# A nanobody against a YrdC-like protein

The surface covered by the binder was a patchwork of loops and strands, with hydrophobic side chains set among lysines and arginines. It belonged to a YrdC-like domain-containing protein from Porphyromonadaceae, and the binder was a nanobody of 116 residues. All structures and effects on binding were evaluated by computation, and none was measured.

Target sequence: MIIKIYPDNPNRRELERAVSALRDGKVIIYPTEVGYAYGCDALQNRSVERICELKGVDPRRKNLSIMCSDMSMAAEYCRIDNEAFRYMKDNHMQKYTFVLPAGSSLPKVFKNRKQVGIRLALHPLTRLLAESLGSPLLTGSLPLDPETPEYASDPELIEERYGLTVEMVLDGGIIPFEQTTVVDCTVSPYTILREGGSKP

Starting nanobody: QLQLVESGGGLVQAGGSMRLSCAASGSVSGYLTGWHRQAPGKQRELVAAIDDGGTSYDDSVKGRFTISRDNTKNTVYLQMNSLKVEDTAVYYCARESDPWSDHYYWGQGTQVTVSS

Predicted starting complex, target first:
Amino acid sequence: MIIKIYPDNPNRRELERAVSALRDGKVIIYPTEVGYAYGCDALQNRSVERICELKGVDPRRKNLSIMCSDMSMAAEYCRIDNEAFRYMKDNHMQKYTFVLPAGSSLPKVFKNRKQVGIRLALHPLTRLLAESLGSPLLTGSLPLDPETPEYASDPELIEERYGLTVEMVLDGGIIPFEQTTVVDCTVSPYTILREGGSKP
Amino acid sequence: QLQLVESGGGLVQAGGSMRLSCAASGSVSGYLTGWHRQAPGKQRELVAAIDDGGTSYDDSVKGRFTISRDNTKNTVYLQMNSLKVEDTAVYYCARESDPWSDHYYWGQGTQVTVSS
């Protein structure tokens, strides 16, 4: 099933359907500022494990990232000292993943890792979704096939290929694939672990 | 661009052993690397994974398969013992592109066929 949501004037009924699915522990596909991703309520351990299963990755070994609506939500799930707070505040409009010490409020699937990737939602639909859920979203990018990259960018093609494996696809328009810049904020001075861009 | 080249596959009788190798054009140290397999008509599944912190295995192969690596040769191995017909698949080596990416570099795959 595909649900069209206009970020500047979202249909409340359709938004409530998406939030209800997430609260029920369902997996969705949703838009981000760097393309489409698998998503779930990051606080539901079984849902996180289901996304890892869909992606063929071991949650015990893979670093995981969460999408937060704002700094206030992020602060509930990771340790943000004064240096990190200022850095994130100064860079909140960048397509960054901030690597921070994982907080105790995250479910046990995150406990095998001492760190978590934090993204501050830049896509208005994504921000609204996380706000309405009241929890961060797990973010897991769709498989990237260099022969058919549009299957990570075009919600109609995404629904065609992946729609049977998820509860719904949220249509936020065509969004070309990019990577975030990853910054290690666990040790001072902060360093860039990966520069972002459209290069896979 | 990281290149991964699998080798060592082929035909083996049930109960036999086989060792797969995955040669990388760059570092395997500091990254998560896995062996995956895909049987005909099935989804690709993770079989074993290794990083600097240790190893992990799918329950179906635990005790029979061993993943290891040689960081000086940038090579990851899968030793497969007590092979069963259900282990028949194309085996792929994959290394994460970076520790925080959901993207992997993949090899071309090597066929393992276990005959009864």

Residues were numbered sequentially along each chain, without an antibody numbering scheme. Each candidate was built on the best design so far, called the reference, and compared with it.

## CDR3 and the edge of CDR2

The candidate containing Trp100 to Glu was predicted to bind far more loosely than the starting reference. This CDR3 tryptophan had rested against the target's Asn63, Val99, Gln115, Val116, Gly117 and Val182. With glutamate, no reliable complex emerged, probably because a small, charged side chain could not replace a broad ring on this valine-rich patch.

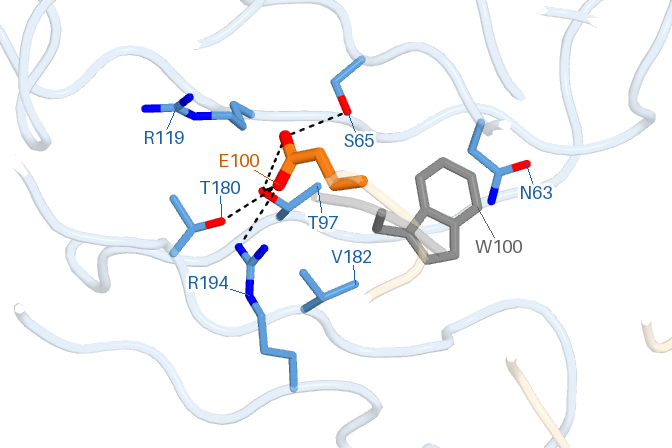
Trp100 to Glu, with the old side chain gray, the new one orange, and target residues including Asn63, Val182 and Arg194 blue. Dashes in these pictures mark polar contacts in a single prediction; the discussion ignores those that don't recur across predictions.

For Gly54 to Tyr with Asp98 to Glu, predicted binding was weaker than the reference's. Gly54 in CDR2 had only grazed the target's Arg61, while Asp98 in CDR3 had formed a salt bridge with the target's Arg194. A longer acid might have fitted that pairing less well, but the candidate's placement was uncertain and neither edit was tested alone.

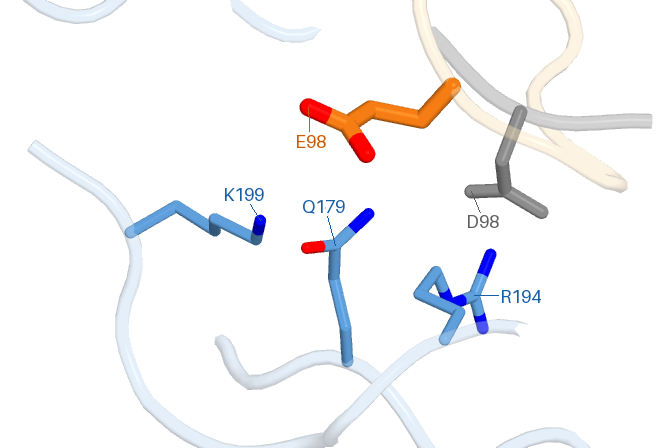
Asp98 to Glu beside target residues Gln179, Arg194 and Lys199.

Gly54 to Glu greatly weakened modelled binding and left no dependable pose. The glycine's faint contact with the target's Arg61 did not explain so large a loss. One possibility was that CDR2 needed a backbone shape that glycine adopts more easily than other residues.

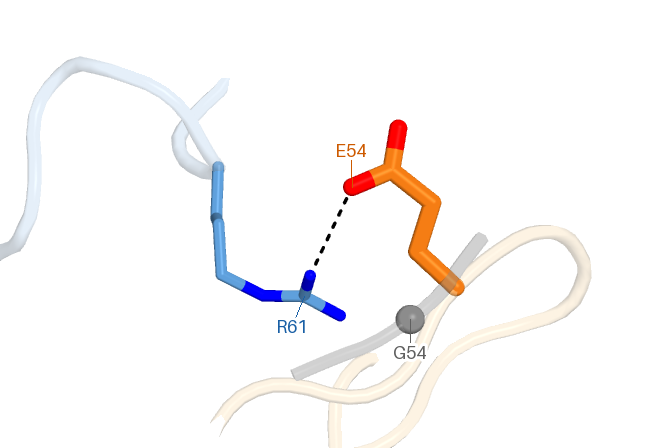
Gly54 to Glu near the target's Arg61.

The sequence containing Gly54 to Ser and Glu96 to Tyr was expected to bind much more loosely. Glu96 in CDR3 had formed a salt bridge with the target's Lys62, which a neutral tyrosine could not preserve. No trustworthy arrangement was found, and the loss of either the charge or the glycine could have been responsible.

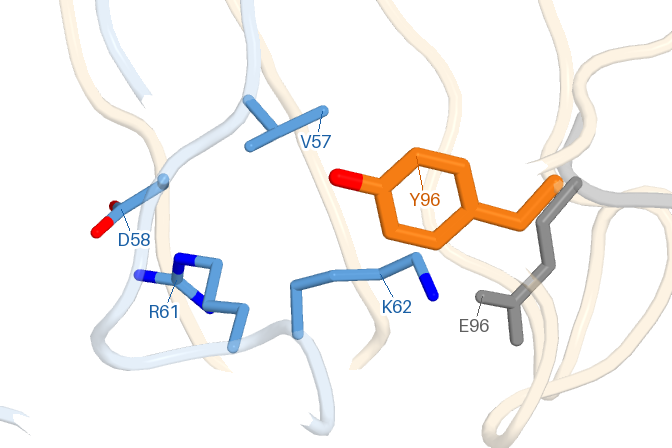
Glu96 to Tyr with target residues Val57, Asp58, Arg61 and Lys62.

With Ser101 to Met and Asp102 to Ser, computed binding fell far below the reference's. The backbone of Ser101 had hydrogen-bonded to the target's Lys62. Asp102 had lain against the target's Lys55, Gly140 and Ser141, bonding to the backbone of Ser141. Removing an acid beside a lysine plausibly hurt, as might the added bulk of methionine, but the new contacts could not be established.

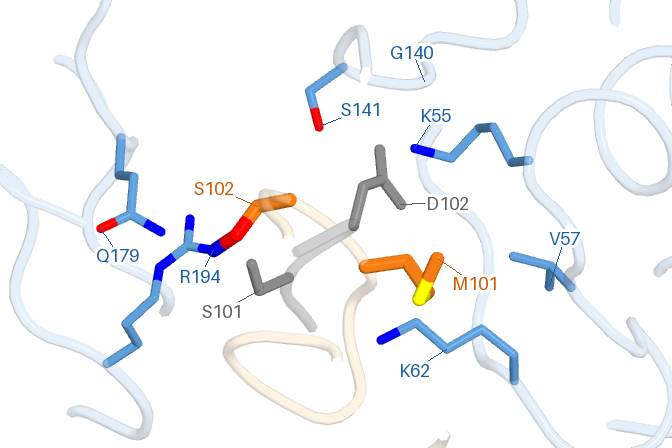
Ser101 to Met and Asp102 to Ser among target residues including Lys55, Lys62, Gly140 and Ser141.

Leu32 to His with Ser97 to Pro sharply weakened predicted binding. Leu32 in CDR1 had leaned on the target's Arg61, whereas Ser97 in CDR3 had scarcely reached the target's Gln179. The candidate had no well-defined position on the target. Histidine may have spoiled the packing, or proline may have bent CDR3.

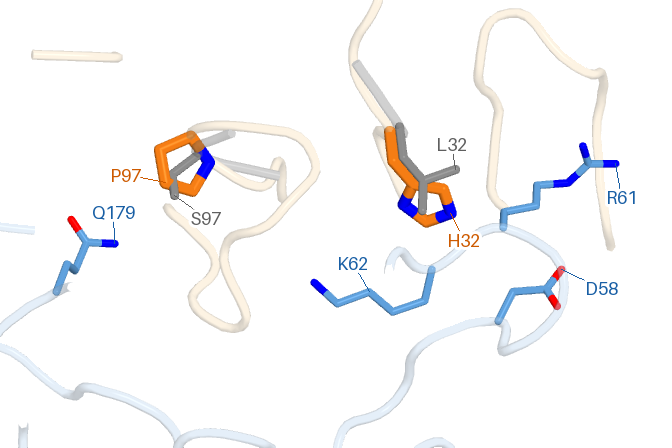
Leu32 to His and Ser97 to Pro with target residues Asp58, Arg61, Lys62 and Gln179.

The candidate containing Gly54 to Thr and Trp100 to Ile was modelled as binding far more loosely. Isoleucine kept a hydrophobic side chain at position 100 but offered much less surface to the target's valines, and no convincing complex resulted. Because the glycine also changed, the loss could not be assigned to the ring alone.

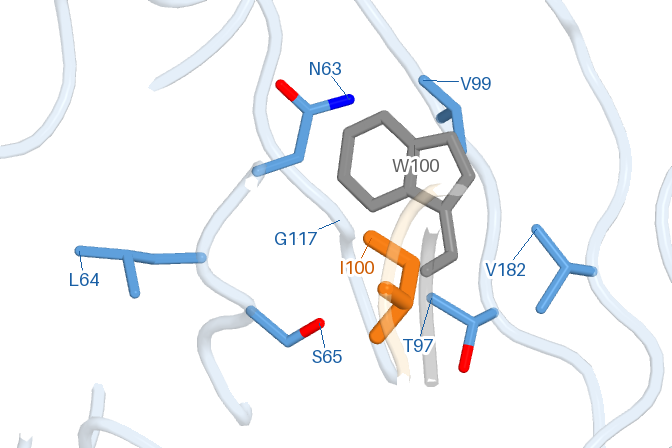
Trp100 to Ile amid target residues including Asn63, Val99, Gly117 and Val182.

## CDR2 and the target's Arg61

For Asp51 to Asn, predicted binding improved on the reference, which was still the starting design. The aspartate's salt bridge with the target's Arg61 gave way to a hydrogen bond and packing, and the backbone of the binder's Gly53 gained a bond to the same arginine. The neutral amide may have let Arg61 settle better against CDR2. Elsewhere, the binder's Leu46 lost contact with the target's Val57, and the binder's own Lys62 came near the like-charged target Arg60. This candidate became the reference.

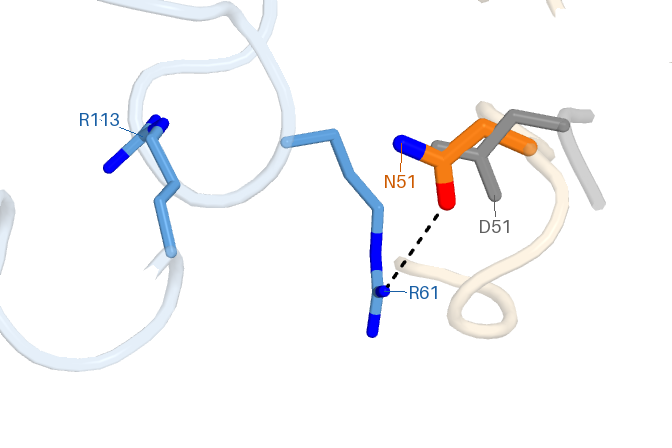
Asp51 to Asn beside target residues Arg61 and Arg113.

Gly53 to Trp weakened computed binding. The backbone hydrogen bond to the target's Arg61 disappeared, and the large ring merely brushed that residue and the target's Asn63. The edit seemed to trade a well-placed polar contact for bulk with little to rest on.

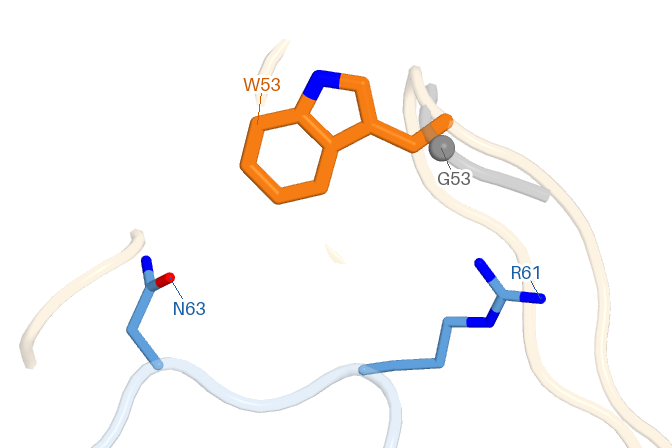
Gly53 to Trp near target residues Arg61 and Asn63.

## CDR3 and neighbouring contacts

The sequence containing Ser101 to Gly and Tyr104 to Pro was predicted to bind more tightly. Gly101 kept the backbone bond to the target's Lys62, while Pro104 gave up the tyrosine's packing against the target's Val57. Between them, the binder's His103 gained a hydrogen bond to the backbone of the target's Leu142 and contact with the adjacent Pro143. The pair may have reshaped CDR3 to seat the histidine better, and both edits were carried forward.

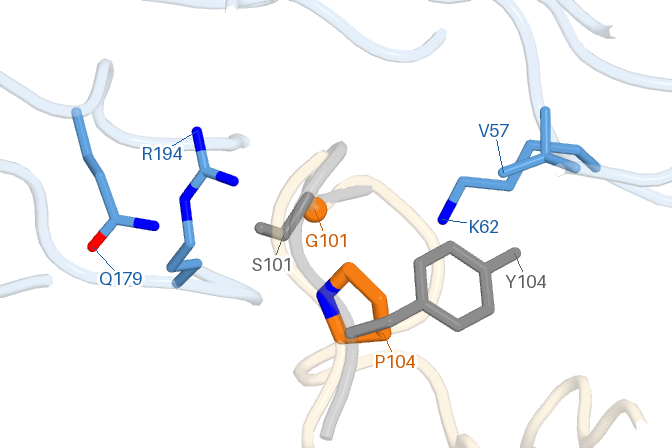
Ser101 to Gly and Tyr104 to Pro with target residues Val57, Lys62, Gln179 and Arg194.

With Leu32 to Gln, modelled binding dropped far below that of the new reference. There the leucine had lain against both Arg61 and Lys62 of the target; with glutamine, the binder could not be placed reliably. Arginine and lysine carry their charges on hydrocarbon stems, which probably suited a nonpolar neighbour better than an amide.

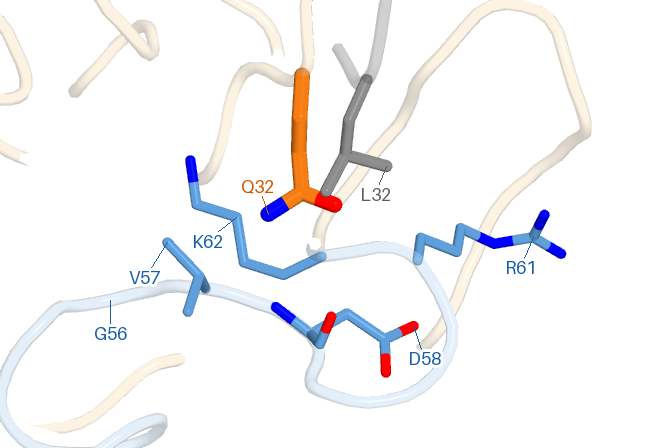
Leu32 to Gln beside target residues including Val57, Asp58, Arg61 and Lys62.

Trp100 to Asn greatly weakened expected binding. In the reference, the tryptophan still covered the valine-rich patch, and its backbone also bonded to the target's Arg194. Asparagine yielded no credible complex. Since it was uncharged, the result suggested that losing the large ring was costly in itself.

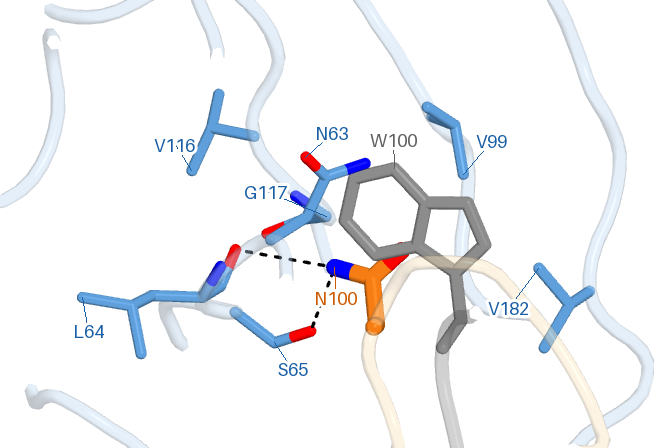
Trp100 to Asn among target residues including Asn63, Val99, Val116 and Val182.

The candidate containing Pro99 to Asn and Trp100 to Asp was computed to bind far more loosely. It lost the same ring, along with a proline whose backbone had bonded to the target's Asn63, and its pose was unresolved. The missing tryptophan was probably explanation enough, leaving the proline's share unknown.

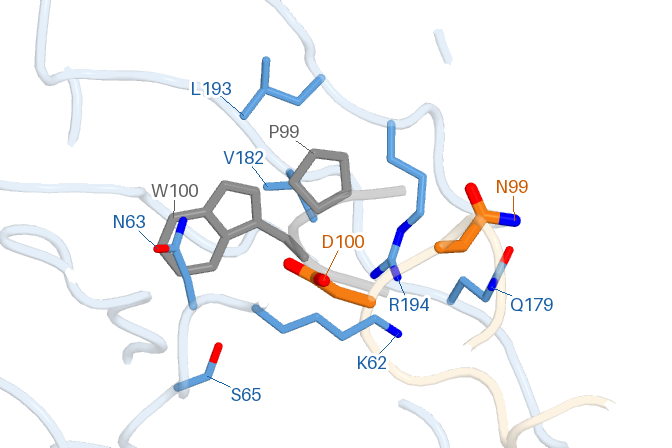
Pro99 to Asn and Trp100 to Asp with target residues including Asn63, Val182, Leu193 and Arg194.

For Gly54 to Asp with Pro99 to Tyr, the prediction was much weaker binding than the reference's. The old contacts had been modest: a glancing one with the target's Arg61 and the backbone bond to its Asn63. New ones could not be assigned with confidence. Glycine and proline both influence backbone shape, so either loop may have been distorted.

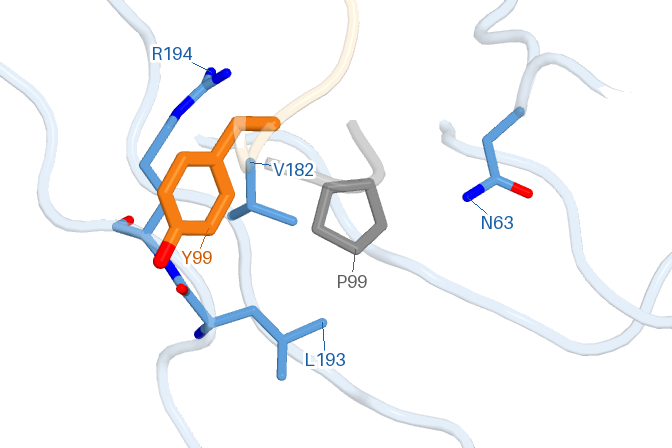
Pro99 to Tyr, with the variant laid onto the earlier design's pose, near target residues Asn63, Val182, Leu193 and Arg194.

Ser97 to Glu with Pro104 to Phe strengthened predicted binding. Neither old residue had held a lasting contact with the target. Glu97 now formed a salt bridge with the target's Lys199, and Phe104 put a ring back against the target's Val57. The binder's Asn51 also gained a bond to the backbone of the target's Arg61.

These gains apparently outweighed the loss of packing between binder Ala49 and target Asp58, and of backbone bonds from binder Thr55 and Trp100 to target Arg61 and Arg194, respectively. Both edits were kept, though their separate contributions were unknown.

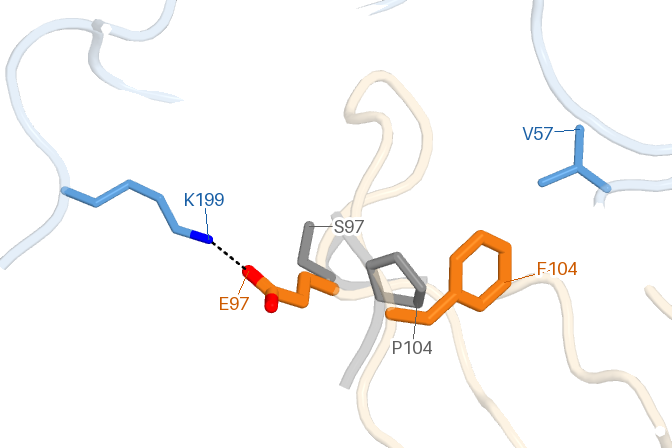
Ser97 to Glu and Pro104 to Phe with target residues Lys199 and Val57.

## The interface as a whole

The best design combined Asp51 to Asn, Ser97 to Glu, Ser101 to Gly and, by way of proline, Tyr104 to Phe. It was predicted to bind far better than the start, with moderate confidence in the modelled interface.

Final nanobody: QLQLVESGGGLVQAGGSMRLSCAASGSVSGYLTGWHRQAPGKQRELVAAINDGGTSYDDSVKGRFTISRDNTKNTVYLQMNSLKVEDTAVYYCAREEDPWGDHFYWGQGTQVTVSS

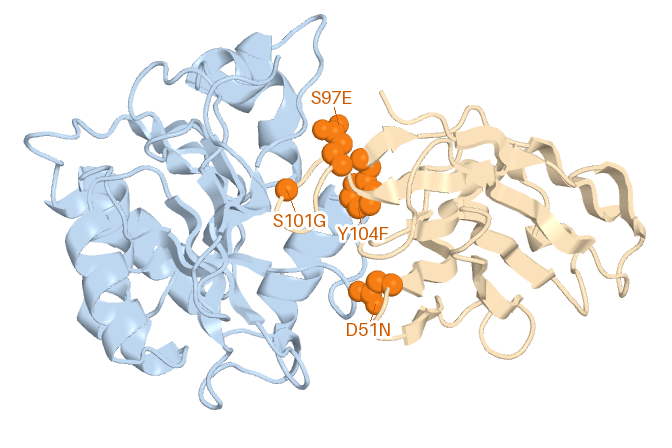
The whole final complex, with the target pale blue, the binder pale orange, and side chains that differ from the start as orange spheres.

The predictions favored a binder with a large aromatic ring, Trp100, on the target's valine-rich strands, and a nonpolar Leu32 against the target's Arg61 and Lys62. They favored an acidic CDR3, in which Glu96, Glu97, Asp98 and Asp102 paired with the target's Lys62, Lys199, Arg194 and Lys55, respectively. The preferred loop also carried Pro99 and Gly101, which bonded through their backbones, His103 along the target's Leu142 to Leu144, and Phe104 on its Val57, although none of these, nor any of the acids, was tested singly.

Opposite charge was not preferred everywhere: beside the target's Arg61, the predictions favored a neutral amide at binder position 51 and glycines at 53 and 54. They argued against adding side chains at those glycines, making position 32 polar, or replacing Trp100 with a smaller residue, and, less directly, against removing the acids at 96 and 102.